Interviewer: The target is an HTH arsR-type domain-containing protein.

Target sequence: MKEIKLYNQSTPQSFQIYEKKFKALADQKRLHILYELCQRGETCVCDLTGFLELPQSKLSYHLKLLLDANLIKKETKGTWSYYDINKKEVDALLSEQLCCIFRPMS

Starting antibody Fv: VH: QVQLVQSGAEVKKPGASVKVSCKAFGYTFTIHKIHWVRQAPGQGLEWVGWISINFGITNYAQKFQGRVTMTRDTSISTAYMELSRLRSDDTAVYYCARELFVPGGNMALDYWGQGTMVTVSS VL: DIQMTQSPSSVSASVGDRVTIACRASQSVRNHLNWYQQRPGKAPQLLIYAASTLHSGVPSRFSGSGSGTDFTLTINSLQPEDFATYYCQQSEGGRLTFGGGTKLEIK

Computed backbone of the complex, before any changes:
Amino acid sequence: MKEIKLYNQSTPQSFQIYEKKFKALADQKRLHILYELCQRGETCVCDLTGFLELPQSKLSYHLKLLLDANLIKKETKGTWSYYDINKKEVDALLSEQLCCIFRPMS
Amino acid sequence: QVQLVQSGAEVKKPGASVKVSCKAFGYTFTIHKIHWVRQAPGQGLEWVGWISINFGITNYAQKFQGRVTMTRDTSISTAYMELSRLRSDDTAVYYCARELFVPGGNMALDYWGQGTMVTVSS
Amino acid sequence: DIQMTQSPSSVSASVGDRVTIACRASQSVRNHLNWYQQRPGKAPQLLIYAASTLHSGVPSRFSGSGSGTDFTLTINSLQPEDFATYYCQQSEGGRLTFGGGTKLEIK
């Protein structure tokens, strides 16, 4: 008899992971952060404070939510923290049509 | 061909406001920020601020906070800068300029409008 | 705000000369430093961005170097069209400051 695989084998834990990801996306400032990272690639937190016009403490809060949801990546280079989009995770989560939110229309 | 075309020269009295327009041609208006830079006669360049066209987010030089407002109308590919409570030392040529679209956090200005002379005199 | 100091404020040179213009930031701007040329009566034109990257269409006699706080623009084999005013500009933290300019005059 052939075993049929319908869903992810850890459905309750998968819902917790997706809940975190969708909650992280449900904010205009966090969508703007993702937009800037999609446009600019790896970007220093110091530049992001200017692009978002947010104090670093407020920006750090939003970056932590995106980071905890695995939607962005962080790398420390010397005294500076750099962030970039986690392209594999974002592409896996969003359809091509939804990913276009982060790119300006002509 | 990328082009930024600005509104004509203005003469204003102290205390008035001026609104300069900058119409964009030849590129996707929404994907580049627009900067405003001024130059007093015989003087250097001074950054006023920028606007993110897609989001309407603005960043103003500290000197202009409270006196400048930058807006845009995406339906006509036009950016605006309004400067209020004008003084004689606001007499300058005001340029709009497009931010170069390249990776990273650097902001360079690749295309400039022709400039708009604003004269503030009694 | 980050202050940008250019030196010299003016320089006289002959066609064919090599000219170097310095730009110093009051604090590190990493590589967020750009150079512009402004001819009399004209809007500025971008020459170099990110300290050393030549903008499209700019002659190879222009070069930029430096990082952090100290930057230079070099013009090799000066041409008649190079007599203009040159500005550096930083953009660290998404905010811009221009240097005071360097006027390059014919000797």

Designer: All structures and binding effects here are computed predictions, not experimental measurements.

Interviewer: Numbering sequentially along each chain, take light G94A. This CDR-L3 glycine grazes target Asp47 and Phe51. Does the variant lose predicted affinity?

Designer: Yes, a great deal, and no reliable binding pose emerges. Since alanine adds only a methyl group, I infer that the loop needs either the space or the backbone freedom glycine provides. The starting design remains the parent sequence.

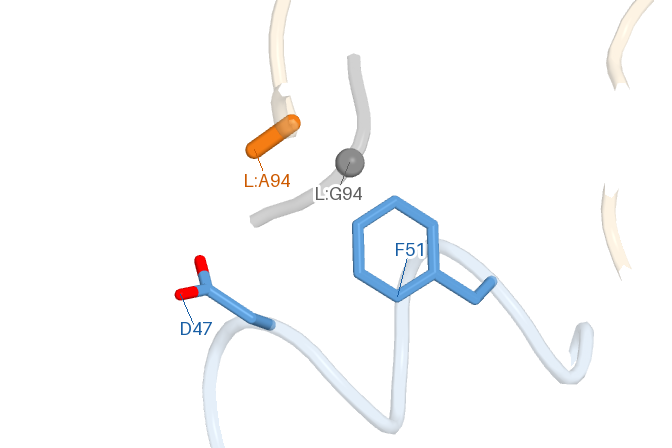
Light G94A beside target Asp47 and Phe51, with the old side chain gray, the new one orange and target residues blue. These views use one predicted model apiece and draw its polar contacts as dashes; the text counts only contacts that most of the models share.

Interviewer: Light Arg30, in CDR-L1, forms a salt bridge with target Asp47, hydrogen-bonds to target Tyr82 and rests against target Cys44. Does R30Y hurt predicted binding?

Designer: Yes, badly, leaving the antibody's placement uncertain. Tyrosine can pack and hydrogen-bond, but it lacks the positive charge that probably anchors this loop to the aspartate.

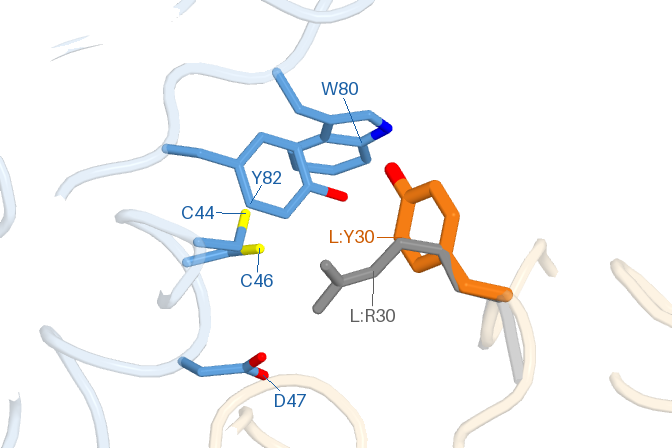
Light R30Y overlaid on the parent pose, near target Cys44, Asp47 and Tyr82.

Interviewer: Light R30N replaces that same salt-bridging arginine with a small polar residue. Would you keep the variant or drop it?

Designer: Drop it; predicted binding suffers greatly, again without a dependable pose. Asparagine is neutral and much shorter, which suggests that polarity cannot substitute for arginine's charge and reach.

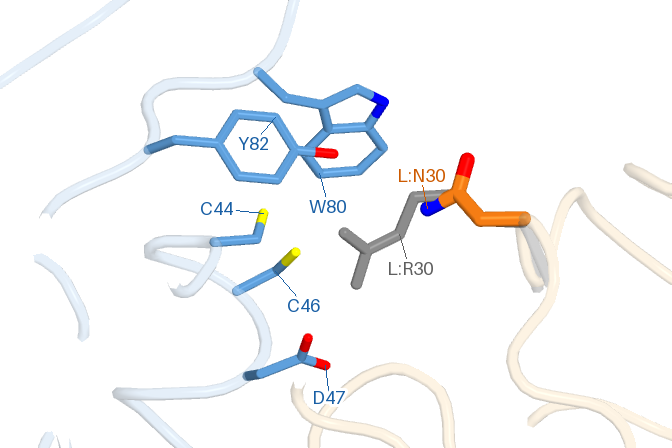
Light R30N overlaid on the parent pose, near target Cys44, Asp47 and Tyr82.

Interviewer: Heavy Asn106, in CDR-H3, makes only marginal contact with target Arg40. What is your best estimate: does N106E strengthen, weaken or preserve binding?

Designer: It weakens it sharply, by this estimate. An acid near an arginine sounds attractive, but there is no trustworthy structure for the variant, and the original contact does not explain the loss.

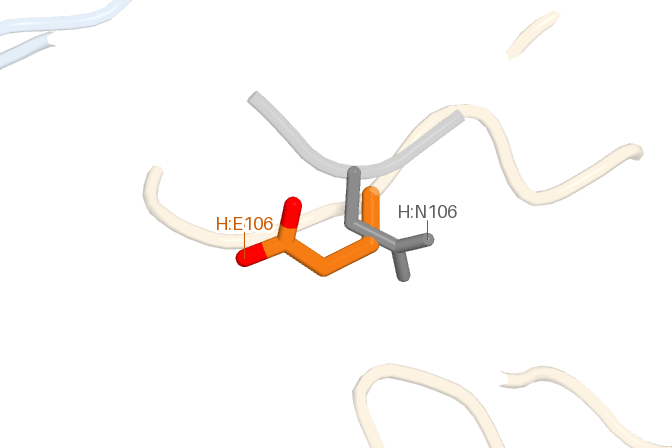
Heavy N106E overlaid on the parent pose, with no target residue close enough to draw.

Interviewer: Light Gly93, in CDR-L3, hydrogen-bonds through its backbone to target Asp47. How does G93D fare compared with the parent sequence?

Designer: Far worse in the prediction, with no settled pose. The mutation would put a negative charge beside target Asp47, where light Glu92 already sits close, so repulsion is plausible. Losing glycine's flexibility may also matter.

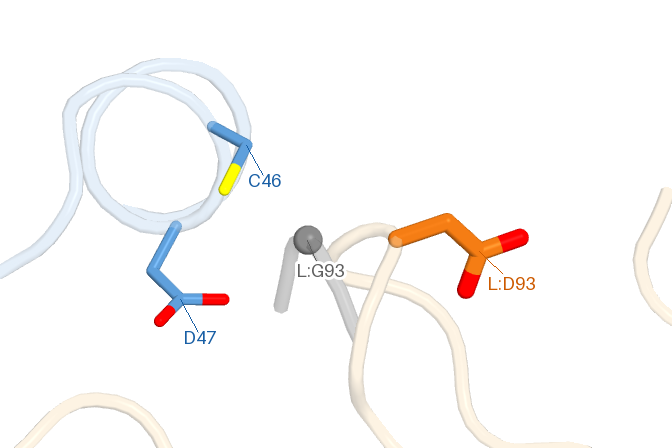
Light G93D superimposed on the parent pose, beside target Cys46 and Asp47.

Interviewer: Heavy Gly104, in CDR-H3, uses its backbone to hydrogen-bond with target Arg40, including that residue's own backbone. Does the G104D variant lose modelled affinity?

Designer: Yes, the loss is large, and the complex cannot be modelled with confidence. Aspartate could in principle pair with arginine, but those backbone bonds probably depend on a close approach or loop shape that a side chain disrupts.

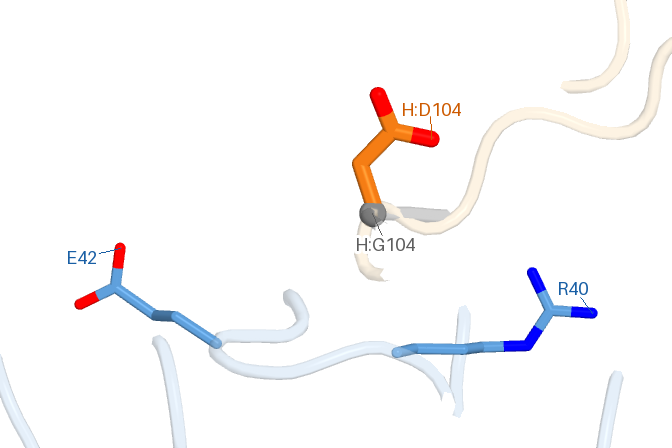
Heavy G104D superimposed on the parent pose, beside target Arg40 and Glu42.

Interviewer: Next door, heavy Pro103 just brushes target Arg40. Does P103Q hurt predicted binding?

Designer: No, it is essentially unchanged. Glutamine lies against target Arg40, but the added contact brings no clear benefit. The loop apparently does not need proline's rigidity here, though the parent sequence keeps it.

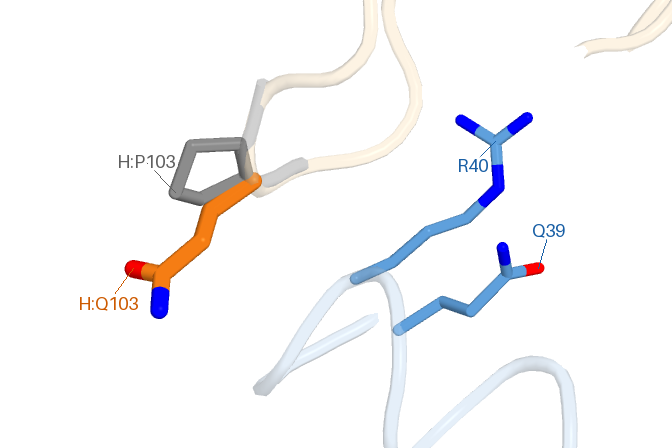
Heavy P103Q with target Gln39 and Arg40.

Interviewer: Heavy Asn59, in CDR-H2, hydrogen-bonds to the backbone of target Gly50. Would you keep N59H or drop it?

Designer: Drop it; computed binding suffers. Histidine retains that bond and adds packing and a hydrogen bond with target Glu53. However, heavy Trp50 loses its packing against target Gly50 and Phe51, and light Arg30 loses its bond to target Tyr82. The larger ring seems to win local contacts by displacing more useful ones.

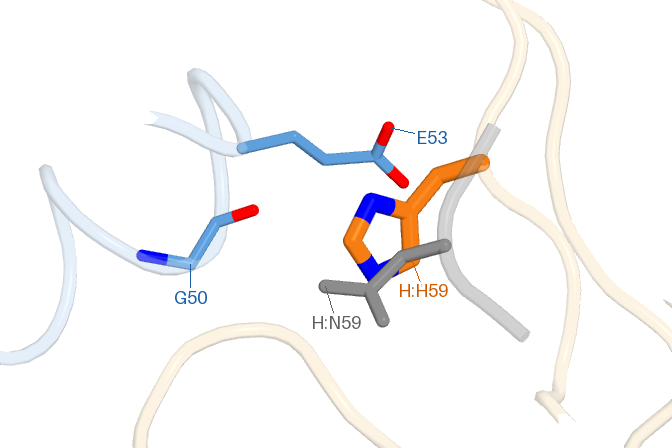
Heavy N59H with target Gly50 and Glu53.

Interviewer: Heavy Lys33, in CDR-H1, makes a salt bridge with target Glu36 but also sits near the positive target Arg40. Do you estimate that K33H strengthens, weakens or preserves binding?

Designer: Weakens, by this estimate, and the new contacts are too uncertain to describe. Histidine is shorter and mostly neutral, so giving up the salt bridge likely costs more than easing the repulsion saves.

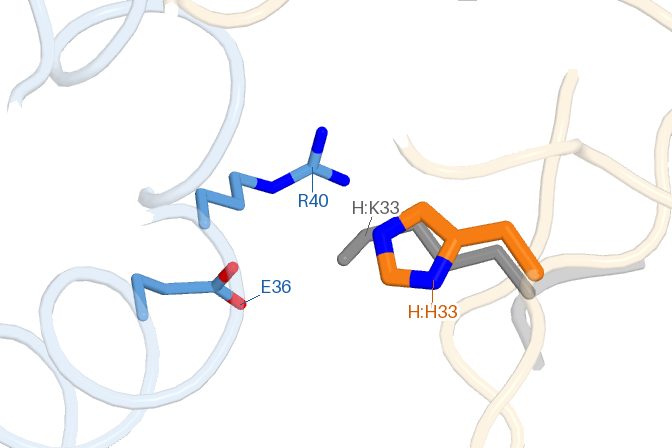
Heavy K33H with target Glu36 and Arg40.

Interviewer: In the same loop, heavy Ile31 leans on target Pro104. How does I31T compare with the parent sequence?

Designer: It fares about equally in the prediction. Threonine contacts target Met105, and its backbone hydrogen-bonds to target Tyr35. This looks like an even exchange of contacts, and the mutation is not carried forward.

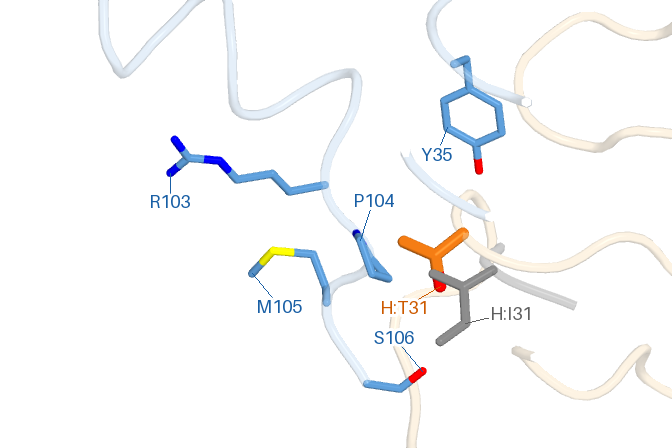
Heavy I31T with target Tyr35, Pro104 and Met105.

Interviewer: Heavy Asn54, in CDR-H2, scarcely reaches target Tyr35. Does the N54L variant lose predicted affinity?

Designer: No, it is predicted to gain affinity, and it becomes the parent sequence. Leucine settles against target Tyr35, which heavy Phe55 also contacts. A nonpolar side chain probably suits that aromatic ring better than an amide, which is costly to pull out of water.

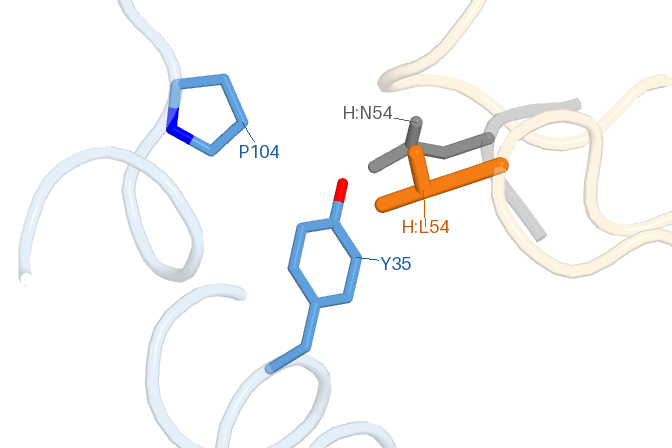
Heavy N54L with target Tyr35 and Pro104.

Interviewer: Further along CDR-H2, heavy Ile57 sits against target His32. Does adding I57V hurt modelled binding?

Designer: No, it helps, so the parent sequence now carries heavy N54L/I57V. Valine still packs against target His32 with one carbon fewer. It may fit more comfortably, but the contacts offer no clear explanation.

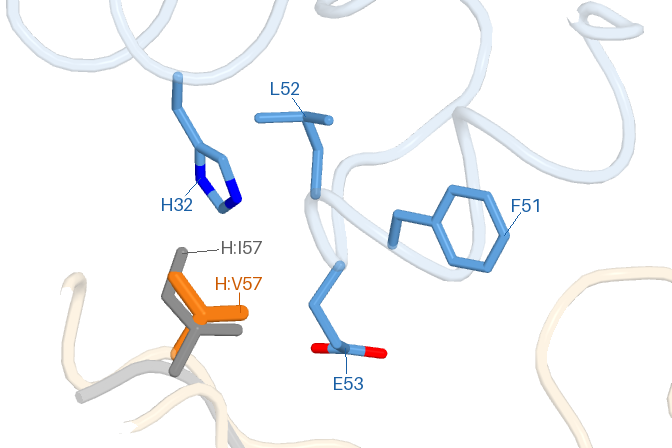
Heavy I57V with target His32, Phe51, Leu52 and Glu53.

Interviewer: Heavy Ser52, also in CDR-H2, has a glancing contact with target His32. Would you keep S52D or drop it?

Designer: Keep it; predicted binding improves. Aspartate hydrogen-bonds to target His32. It also lies near the negative target Glu36, and a backbone hydrogen bond from heavy Asn106 to target Arg40 disappears, so I infer that the histidine bond outweighs both costs. The parent sequence becomes heavy S52D/N54L/I57V.

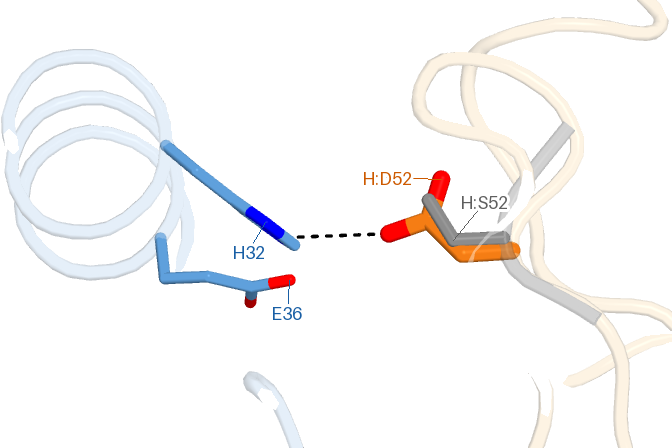
Heavy S52D with target His32 and Glu36.

Interviewer: On that background, heavy G104Y replaces the glycine whose backbone bonds to target Arg40. Would you expect stronger, weaker or preserved binding?

Designer: Much weaker, by this estimate, with no credible pose. Both an acid and an aromatic residue do poorly here, which points to a need for glycine's small size or unusual backbone angles.

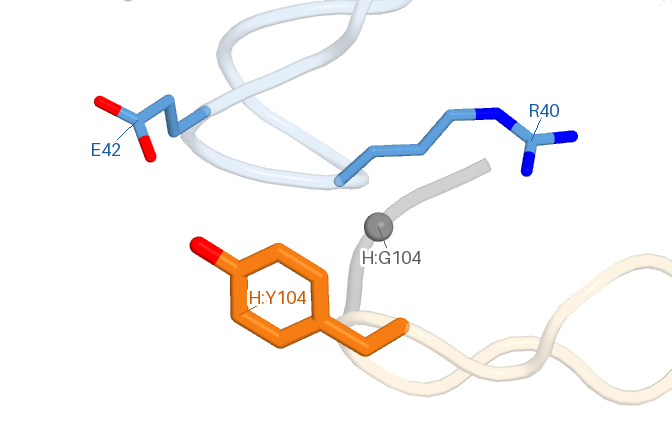
Heavy G104Y overlaid on the parent pose, near target Arg40 and Glu42.

Interviewer: Its neighbor, heavy Gly105, lightly touches target Arg40, Thr43, Asp47 and Phe51. How does G105S fare against the parent sequence?

Designer: Far worse, as modelled. Serine's backbone hydrogen-bonds to target Arg40, heavy Asn59 gains a bond to target Glu53, and heavy Phe101 gains packing with target Tyr35 and Arg40. Meanwhile, target Gly50 loses its packing with heavy Trp50 and its bond to heavy Asn59, and heavy Val57 comes off target His32. Making room for serine seems to shift the antibody and loosen CDR-H2.

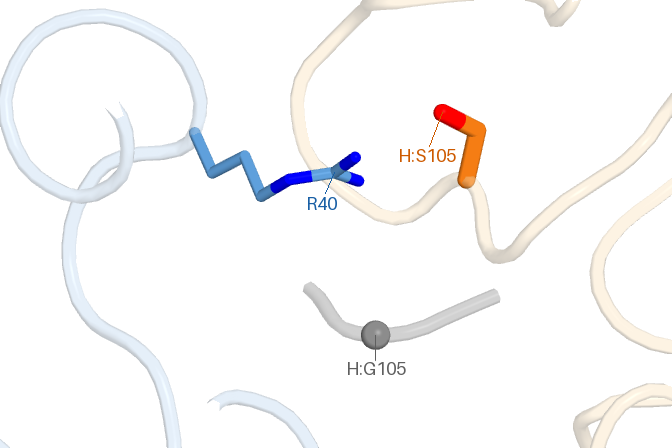
Heavy G105S near target Arg40, with the parent antibody overlaid on the variant's pose.

Interviewer: Heavy P103K puts a positive charge where proline skims target Arg40. Does this variant lose computed affinity?

Designer: No, computed affinity is about the same. Lysine runs alongside target Arg40 and hydrogen-bonds to the backbone of target Gln39. Heavy Ile31 also picks up target Ser106, and heavy Asn106 regains its backbone bond to target Arg40. As with glutamine, the position appears tolerant without rewarding extra contacts, so proline stays.

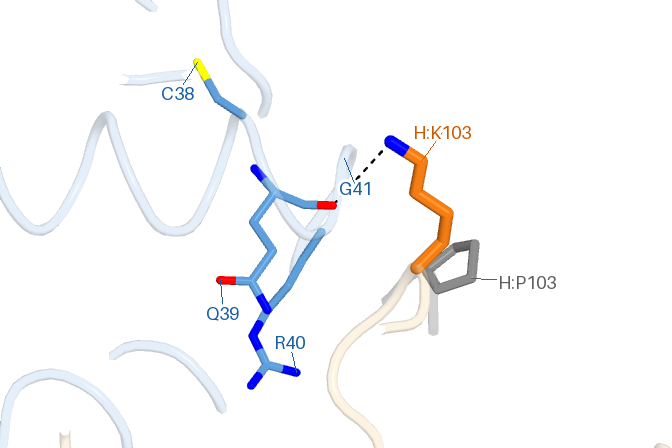
Heavy P103K with target Cys38, Gln39, Arg40 and Gly41.

Interviewer: Heavy K33E reverses the charge of the lysine that pairs with target Glu36 near target Arg40. Does it hurt predicted binding?

Designer: Yes, severely, and no convincing pose remains. Glutamate might suit the arginine, but it would replace attraction to target Glu36 with repulsion. That acid seems to be the partner that matters more.

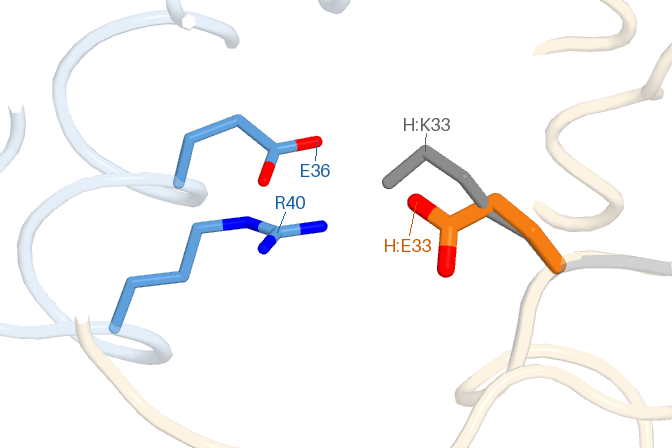
Heavy K33E superimposed on the parent pose, near target Glu36 and Arg40.

Interviewer: Heavy K33Y swaps the same salt-bridging lysine for an aromatic residue. Would you keep it or drop it?

Designer: Drop it; predicted binding suffers greatly. Tyrosine does hydrogen-bond to target Glu36, but a neutral bond from a bulky ring apparently cannot replace the salt bridge. Together, histidine, glutamate and tyrosine suggest that this position needs a flexible, positively charged side chain.

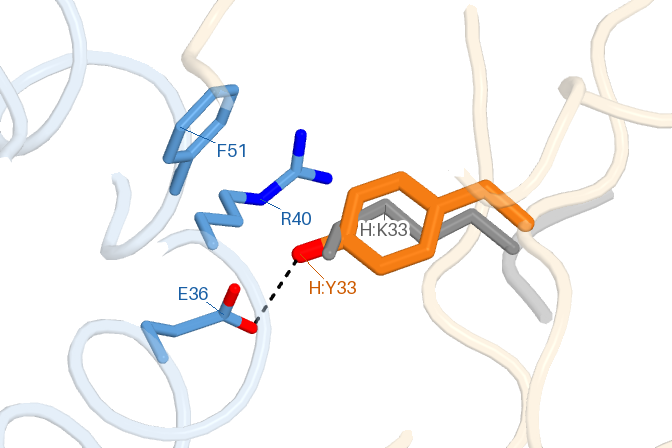
Heavy K33Y with target Glu36, Arg40 and Phe51.

Interviewer: Which design ranks highest overall?

Designer: Heavy S52D/N54L/I57V, with the light chain unchanged. Its predicted binding is far better than the starting design's, and its interface is modelled with confidence.

Its sequence: VH: QVQLVQSGAEVKKPGASVKVSCKAFGYTFTIHKIHWVRQAPGQGLEWVGWIDILFGVTNYAQKFQGRVTMTRDTSISTAYMELSRLRSDDTAVYYCARELFVPGGNMALDYWGQGTMVTVSS VL: DIQMTQSPSSVSASVGDRVTIACRASQSVRNHLNWYQQRPGKAPQLLIYAASTLHSGVPSRFSGSGSGTDFTLTINSLQPEDFATYYCQQSEGGRLTFGGGTKLEIK

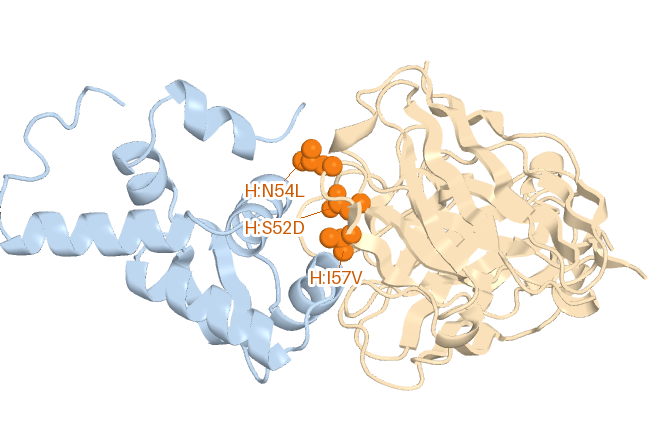
The whole final complex, with the target pale blue, the antibody pale orange and the side chains of heavy S52D/N54L/I57V as orange spheres.

Interviewer: What does this target want from a binder?

Designer: The predictions favor long, positive side chains facing its acids: heavy Lys33 at target Glu36, and light Arg30 at target Asp47. They also favor a closely fitted CDR-H2, with a hydrogen-bond acceptor, Asp52, and a compact nonpolar residue, Val57, at target His32. In that same heavy-chain loop, hydrophobic Leu54 suits target Tyr35, and the small amide of Asn59 suits the backbone of target Gly50.

Other modelled contacts have no variants to show their worth. Heavy Trp50 and Met107 cover target Phe51, heavy Phe55 meets target His32 and Tyr35, and heavy Phe101 rests on target Gln39. Heavy Glu99 pairs with target Arg40, and light His32 bonds to target Asp47.

The predictions favor keeping glycine at heavy 104 and 105 and light 93 and 94, where the loops approach target Arg40 and Asp47. Heavy 31 and 103 allow some freedom. Predicted binding suffers from replacing those glycines, removing either positive partner, or placing histidine at heavy 59 or glutamate at heavy 106, so avoid those changes even when they offer a new contact.